The target is the type III effector HopPmaJ(Pto) from Pseudomonadota, possibly a single domain of it.

Target sequence: MTDFQQAQTEFLQQLEQDDHVFANTLAFIEQWYDFTPSAFQNGSVANAVDQNQGSCKVFALSQLLELTKEQTLQCFGEHYRDVLATPDVDNHHNLRRVLAEGTGNITFASFPLVVKA

Starting nanobody, numbered sequentially rather than by an antibody scheme: QVKLEESGGGLVQAGGSLRLSCAASGRSFDSYDMGWFRQTPGKERELVAAISWFGRPTHYADSVKGRFTISRDNAKSTVYLQMNSLKPEDTAVYYCAAKSLLETPTYWGPGTQVTVSS

Computed backbone of the complex, before any changes:
Amino acid sequence: MTDFQQAQTEFLQQLEQDDHVFANTLAFIEQWYDFTPSAFQNGSVANAVDQNQGSCKVFALSQLLELTKEQTLQCFGEHYRDVLATPDVDNHHNLRRVLAEGTGNITFASFPLVVKA
Amino acid sequence: QVKLEESGGGLVQAGGSLRLSCAASGRSFDSYDMGWFRQTPGKERELVAAISWFGRPTHYADSVKGRFTISRDNAKSTVYLQMNSLKPEDTAVYYCAAKSLLETPTYWGPGTQVTVSS
Repeated sequence: MTDFQQAQTEFLQQLEQDDHVFANTLAFIEQWYDFTPSAFQNGSVANAVDQNQGSCKVFALSQLLELTKEQTLQCFGEHYRDVLATPDVDNHHNLRRVLAEGTGNITFASFPLVVKA
Repeated sequence: QVKLEESGGGLVQAGGSLRLSCAASGRSFDSYDMGWFRQTPGKERELVAAISWFGRPTHYADSVKGRFTISRDNAKSTVYLQMNSLKPEDTAVYYCAAKSLLETPTYWGPGTQVTVSS
């Protein structure tokens, strides 16, 4: 509990750093949450249970921690920076949808994160 | 994008050992779950072993449990398959696969032949 609150504060501060990488976000989630794969819808972007489960984790974390649009995108680290640098590339559809439309209209077949006991 | 290249295959006697390597080139190797598949002629590819992005093995086929070990070294962008106590039925082309955590495509290597003679 107290260790979790400290880790969460440090994680949120790290999101603002230029050297934050996606693996740092994944490590935070792995340390503090149990993950169950889920299909999810991100606006018009459909994701099957065997697709894009790194995005699944970030979007679920975003809802639990009530992250802003920018904080949610920062969770993707270098991949967010790549999306910003390549506005005309047809990749990273989940990130590009959130960049354009925000974090609304994200739903899960079964909510994929539970705080570890 | 990631490009995969397997190595370490070859001919080995039954009961012997081989170590397969899969080198990945490209950024963000630690954003991929990795796996080894094998295929014999006329059959579908079989998942042999899988390992998570952070290095925890997540699957072994029943036929290889206790004999094969998957591992990864993210600093070297490499996945390994240690194959011990090899049997003739392990003869196959072995493929490395990378599954992106953020994009749809699975990436595959060209494969490496493992032949186990009795």

Every structure and binding outcome here is a computational prediction, and none was measured in the lab.

## Mutant 1: S28T

The S28T substitution, in the nanobody's CDR1, was expected to reduce affinity. Ser28 had hydrogen-bonded to the target's Glu78, whereas threonine only grazed Glu78 and His79. The nearby bond from the binder's Ser31 to the target's His79 disappeared too. Threonine keeps the hydroxyl, but its extra methyl group may have disturbed the geometry of both bonds.

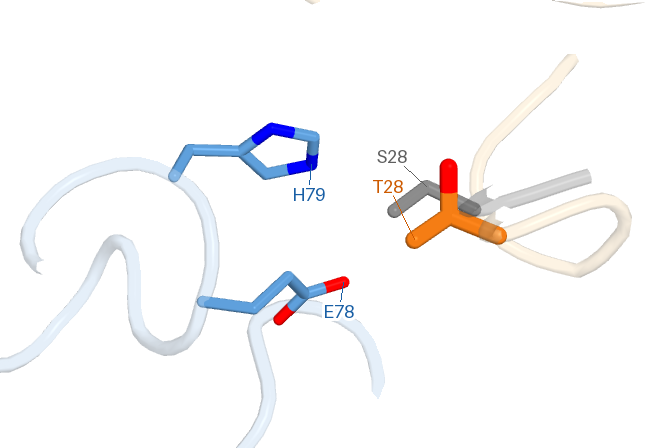
S28T beside the target's Glu78 and His79, with the old side chain in gray, the new one in orange and target residues in blue. The close-ups each come from a single predicted structure, whose polar contacts are dashed; some don't hold up in repeat predictions, and the text doesn't count them.

## Mutant 2: S31L

With S31L, also in CDR1, predicted binding was reduced. The parent's serine lay against the target's Phe22 and hydrogen-bonded to His79. The mutant could not be placed reliably on the target, but leucine is larger and has no hydroxyl, so crowding or loss of that bond could be responsible.

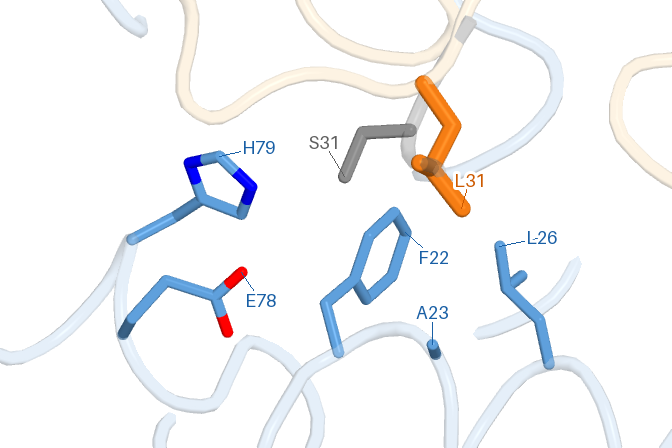
S31L with the target's Phe22, Ala23, Leu26, Glu78 and His79.

## Mutant 3: L101Y

L101Y, in CDR3, was predicted to be severely damaging. Leu101 had rested its side chain on the target's Phe22 while its backbone hydrogen-bonded to the backbone of the target's Gln53 and Gly54. No convincing complex emerged with tyrosine. Backbone bonds need a close approach, which the bulkier ring may have prevented.

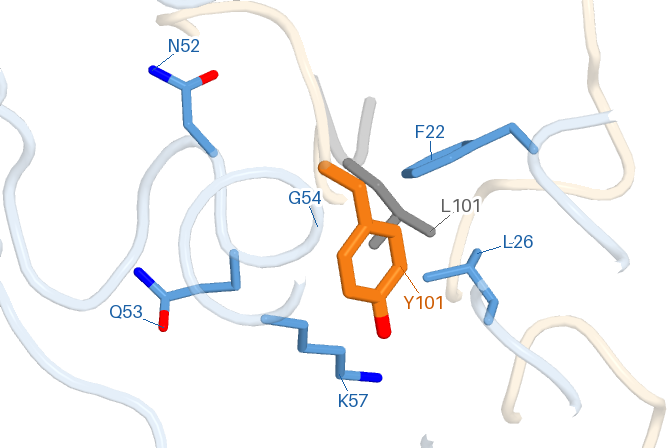
L101Y with the target's Phe22, Leu26, Gln53 and Gly54.

## Mutant 4: E103I and T104P

Pairing E103I with T104P in CDR3 was expected to reduce affinity sharply. Glu103 had bonded through its backbone to the target's Asn52, and both leaned on and hydrogen-bonded to His92. Thr104 only brushed the target's Gln51 and Asn52. Isoleucine removes a polar side chain and proline constrains the loop, so either could explain why the mutant had no clear binding mode.

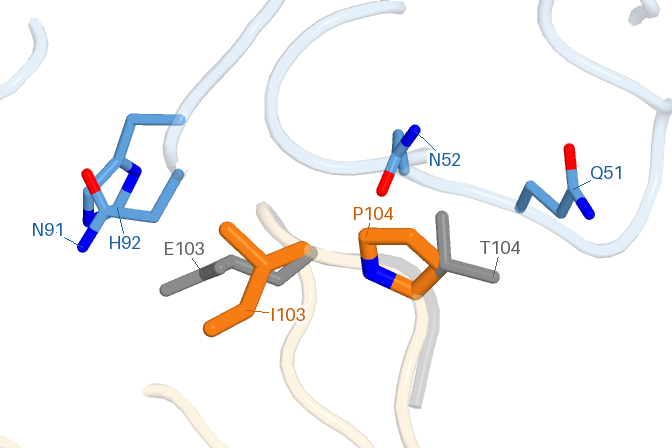
E103I and T104P near the target's Gln51, Asn52, Asn91 and His92.

## Mutant 5: S28I and L102P

Predicted binding was greatly reduced when S28I in CDR1 was combined with L102P in CDR3. The parent's Leu102 nestled among the target's Phe22, Gly54, Ser55, Phe76, His79 and His92, a largely aromatic pocket well suited to a hydrophobic side chain. Proline would probably leave it underfilled, and isoleucine cannot make the bond from Ser28 to the target's Glu78. The mutant's position was uncertain, and the two effects could not be separated.

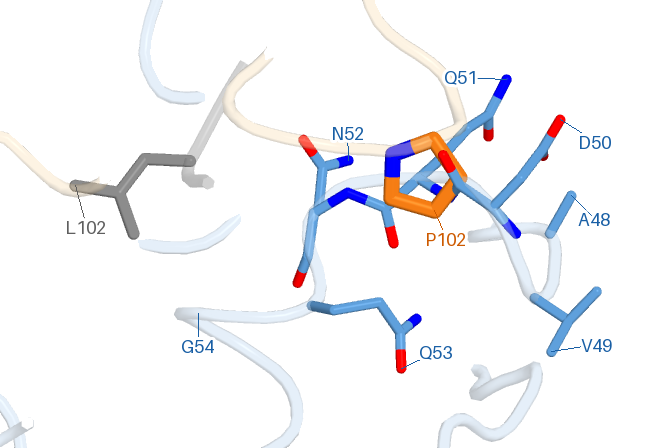
L102P, with the mutant laid onto the parent's pose, beside the target's Ala48 through Gly54.

## Mutant 6: K99H and L102T

The CDR3 pair K99H and L102T was predicted to be highly damaging. Lys99 had reached out to hydrogen-bond with the backbone of the target's Asp50, a distance the shorter histidine might not span. Threonine, meanwhile, offers less hydrophobic surface than leucine to the pocket around the target's Phe22 and Phe76. With no dependable model of the complex, both explanations remained inferences.

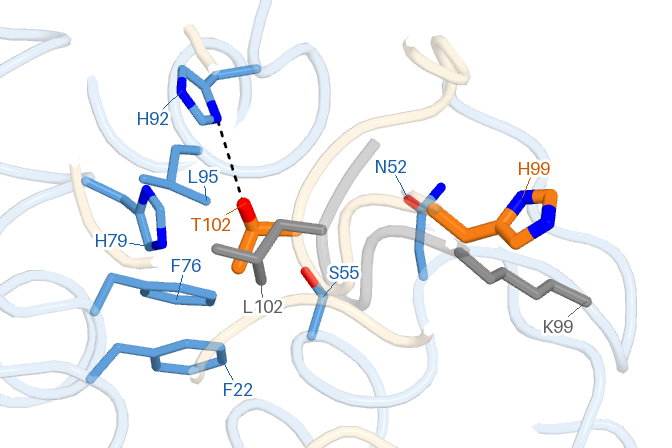
K99H and L102T with the target's Phe22, Asn52, Phe76, His79 and His92.

## Mutant 7: L102W

L102W was expected to reduce affinity substantially, and the mutant found no well-defined place on the target. This time the pocket residue changed alone. Tryptophan is hydrophobic, but probably too large for the space leucine occupied among the target's Phe22, Phe76, His79 and His92. The site appeared to select for shape as well as hydrophobicity.

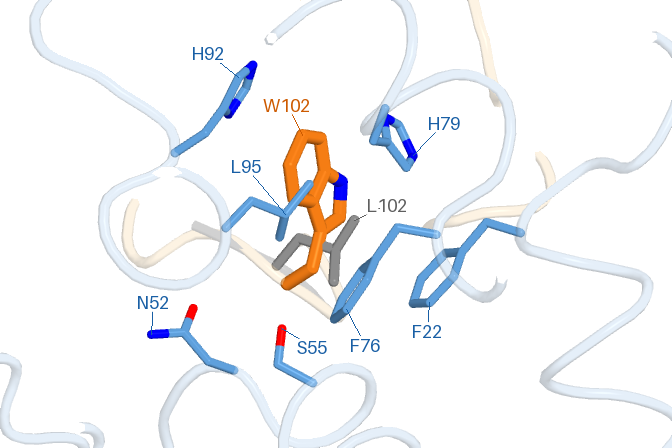
L102W among the target's Phe22, Ser55, Phe76, His79 and His92.

## Mutant 8: S28D

Predicted binding was reduced by S28D. It replaced the CDR1 hydroxyl that bonded to the target's Glu78 with a negative charge, in a loop where the binder's Asp30 already sat near that glutamate. Repulsion is a plausible cause, although the modelled complex was too uncertain to show it.

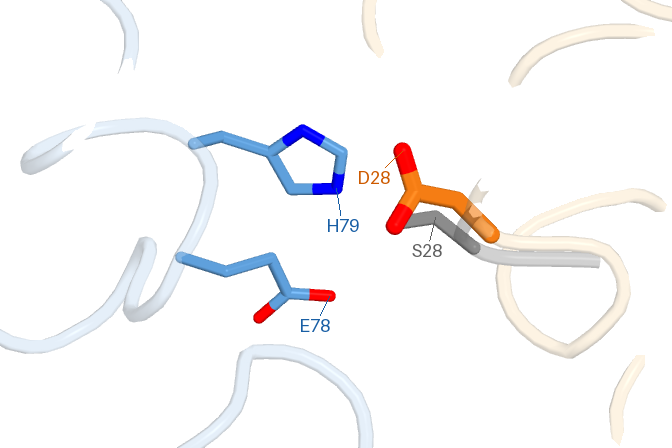
S28D beside the target's Glu78 and His79.

## Mutant 9: S52N

S52N, in CDR2, was expected to enhance affinity greatly, and this mutant became the parent. Neither serine nor asparagine made a consistent contact with the target, so the contacts did not explain the gain. Asparagine may have helped shape the loop carrying the binder's Trp53 and Phe54.

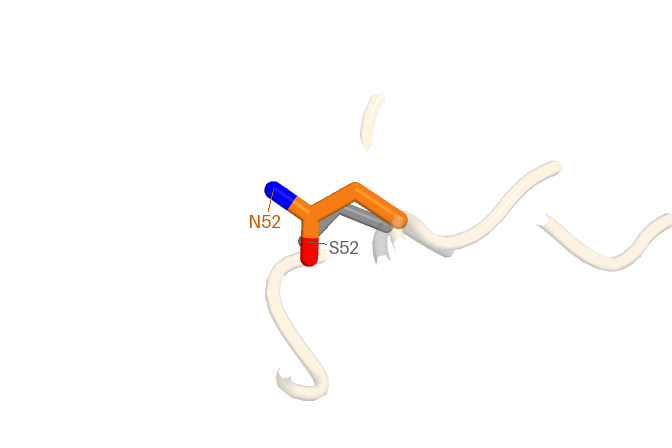
S52N, with no target residue close enough to be drawn.

## Mutant 10: W53F and T104I

Together, W53F in CDR2 and T104I in CDR3 were predicted to be damaging. Trp53 had covered Ala23, Leu26 and Ala27 on a target helix, while the smaller phenylalanine reached only Leu26. Ile104 settled against the target's His92, where threonine had merely skimmed Gln51 and Asn52.

Other contacts shifted as well. The binder's Ser31 traded the target's Phe22 and His79 for Ala23, its Leu101 met the target's Leu26, and its Glu103 bonded to the backbone of the target's His93. Poorer coverage of the helix may have outweighed the new contacts, but neither substitution was tested alone.

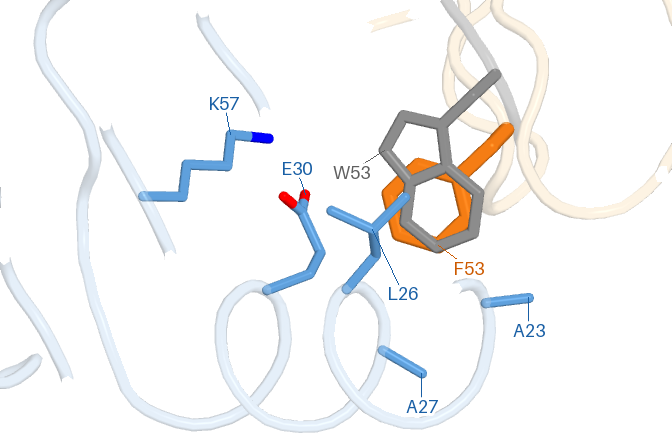
W53F with the target's Ala23, Leu26, Ala27, Glu30 and Lys57.

## Mutant 11: L101S and L102I

The double substitution L101S and L102I left predicted binding far weaker. Both CDR3 leucines had touched the target's Phe22, and without them no trustworthy pose was found. Serine gives up most of the hydrophobic surface at position 101. Isoleucine matches leucine in size but branches closer to the backbone, which may suit the pocket at position 102 poorly. Either could have caused the drop.

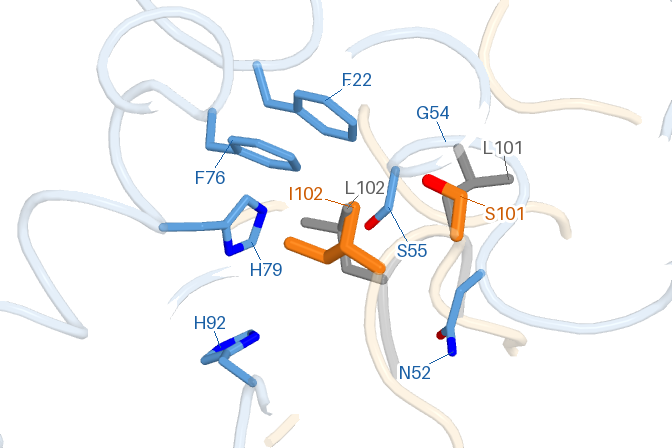
L101S and L102I with the target's Phe22, Gly54, Phe76, His79 and His92.

## Mutant 12: F54N and T104I

Combining F54N in CDR2 with T104I in CDR3 was predicted to be advantageous, and both substitutions were carried forward. The binder's Phe54 had simply leaned on the target's Glu30, whereas asparagine hydrogen-bonded to it, a more natural match for a carboxylate. Ile104 lay against the target's Gln51, which threonine had hardly reached. Since T104I also appeared in the weaker mutant 10, its own contribution remained unclear.

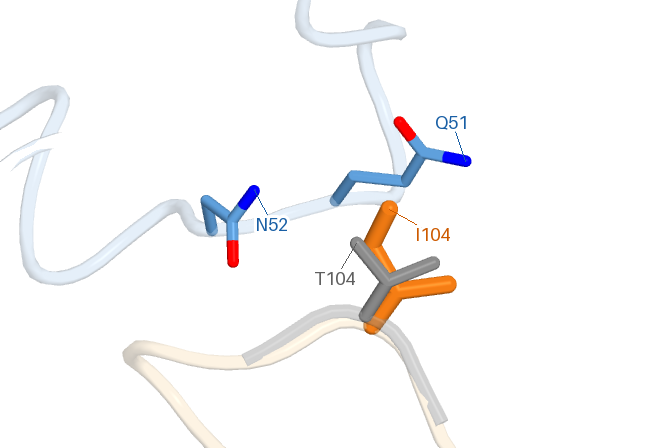
T104I beside the target's Gln51 and Asn52.

## Mutant 13: D30M and N54H

With D30M in CDR1 and N54H in CDR2, predicted binding was essentially unchanged, and the parent was retained. Methionine kept the contact that the binder's Asp30 made with the target's Ala23 while removing a negative charge near Glu78. Histidine preserved the hydrogen bond to the target's Glu30. Relieving the charge clash thus brought no evident benefit, unless the histidine offset it.

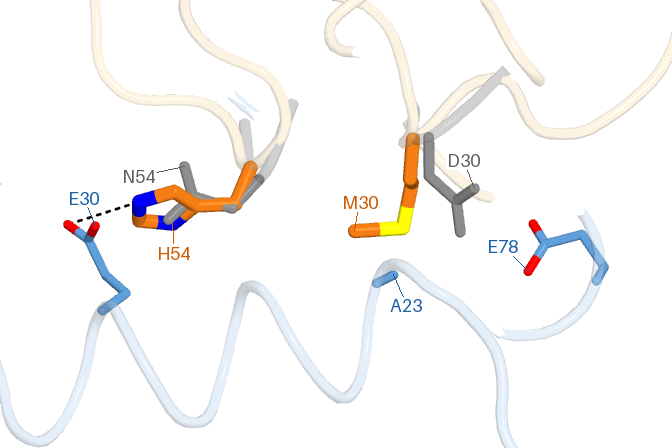
D30M and N54H with the target's Ala23, Glu30 and Glu78.

## Mutant 14: S28R and D30M

The CDR1 pair S28R and D30M was expected to reduce affinity. Arg28 stretched along the target's Glu78 and His79 and formed a salt bridge with Asp82, but serine's hydrogen bond to Glu78 was lost. Met30 made only glancing contact with the target's Ala23. Because D30M was tolerated in mutant 13, suspicion fell on the arginine, without proof. Every replacement tried for Ser28 had given up its bond or left the complex uncertain.

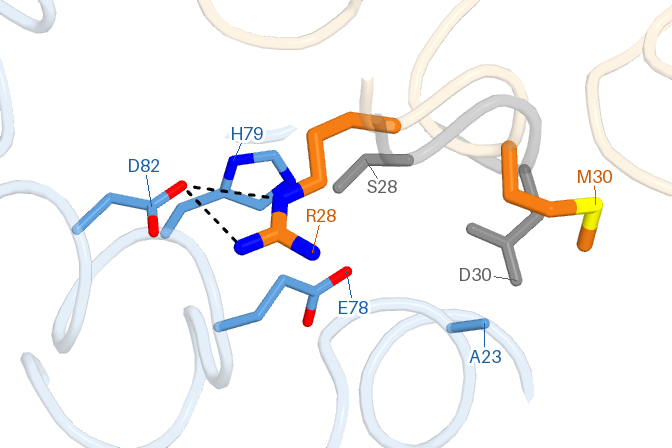
S28R and D30M with the target's Ala23, Glu78, His79 and Asp82.

## Mutant 15: P57S

Predicted binding was improved by P57S in CDR2, which made this mutant the new parent. Neither residue touched the target consistently. Elsewhere, the binder's Glu103 lost a hydrogen bond to the target's His92 while still bonding to its backbone, which does not account for a gain. Removing proline's constraint may have let CDR2 settle more favorably.

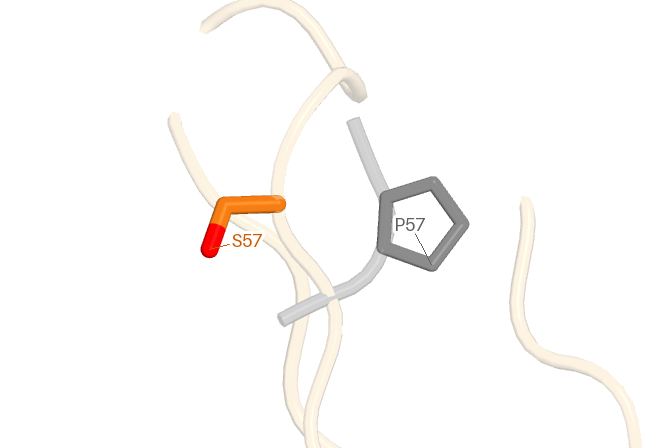
P57S, with no target residue near enough to be shown.

## Mutant 16: E103T and I104P

E103T with I104P, both in CDR3, was predicted to be very damaging. In the parent, Glu103 engaged the target's Asn52 and His92, and Ile104 rested on Gln51. The mutant could not be positioned with confidence. As in mutant 4, a shorter, branched residue replaced the glutamate and a proline followed it, so lost contacts and a distorted loop were both possible causes.

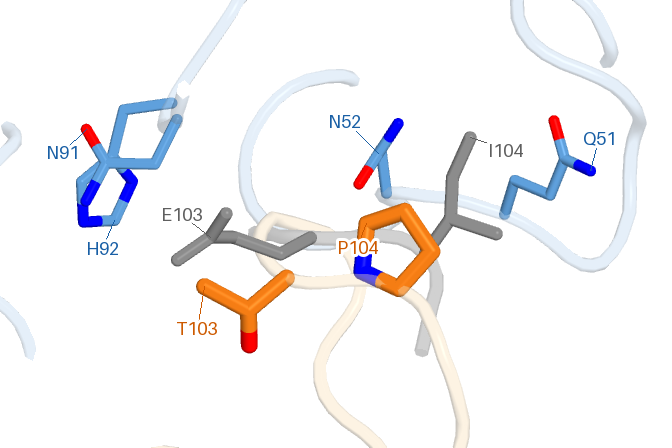
E103T and I104P, with the mutant laid onto the parent's pose, near the target's Gln51, Asn52, Asn91 and His92.

## Mutant 17: W53I

W53I in CDR2 was expected to reduce affinity markedly. Tryptophan's broad ring had spanned the target's Ala23, Leu26 and Ala27, and isoleucine yielded no credible complex. Together with the reduced coverage by phenylalanine in mutant 10, this suggested that the helix face needs a large, flat side chain.

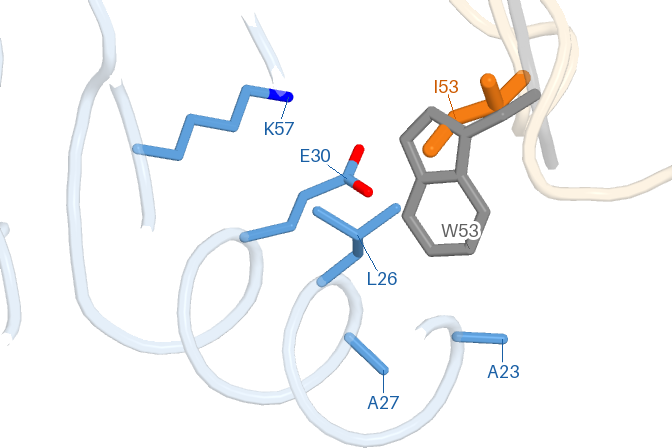
W53I with the target's Ala23, Leu26, Ala27, Glu30 and Lys57.

## What the predictions favor

The best design overall was mutant 15, carrying S52N, F54N, P57S and T104I. Its predicted binding was far better than that of the starting nanobody, and its interface was modelled with confidence.

Final sequence: QVKLEESGGGLVQAGGSLRLSCAASGRSFDSYDMGWFRQTPGKERELVAAINWNGRSTHYADSVKGRFTISRDNAKSTVYLQMNSLKPEDTAVYYCAAKSLLEIPTYWGPGTQVTVSS

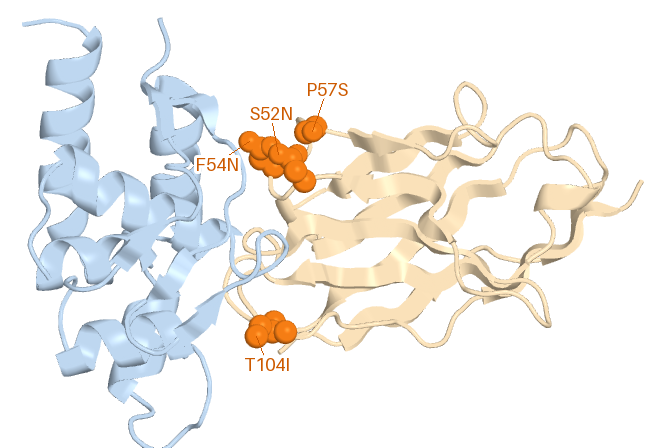
The final complex, with the target in pale blue, the binder in pale orange and the side chains that differ from the start as orange spheres.

The predictions favor a closely fitted hydrophobic core. The binder's Leu102 fills the pocket lined by the target's Phe22, Phe76, His79 and His92. Its Leu101 also meets Phe22 and pairs with the backbone of the target's Gln53 and Gly54, while its Trp53 covers the target's Ala23, Leu26 and Ala27.

Around that core, they favor well-placed polar groups. In CDR1, the small Ser28 and Ser31 bond to the target's Glu78 and His79, and Arg27 forms a salt bridge with Asp82. In CDR2, a hydrogen-bond donor at position 54 and the positive Arg56 meet the target's Glu30. In CDR3, Lys99, Glu103 and Ile104 hold the target loops containing Asp50 through Asn52 and His92. Neither arginine was varied, so their value rests on modelled contacts alone.

Noncontact positions in CDR2 also deserve attention, since the binder's Asn52 and Ser57 each improved predicted binding. The changes to avoid are resizing or reshaping the two leucines, shrinking Trp53, adding bulk or charge at the CDR1 serines, and replacing Glu103 together with a proline at position 104.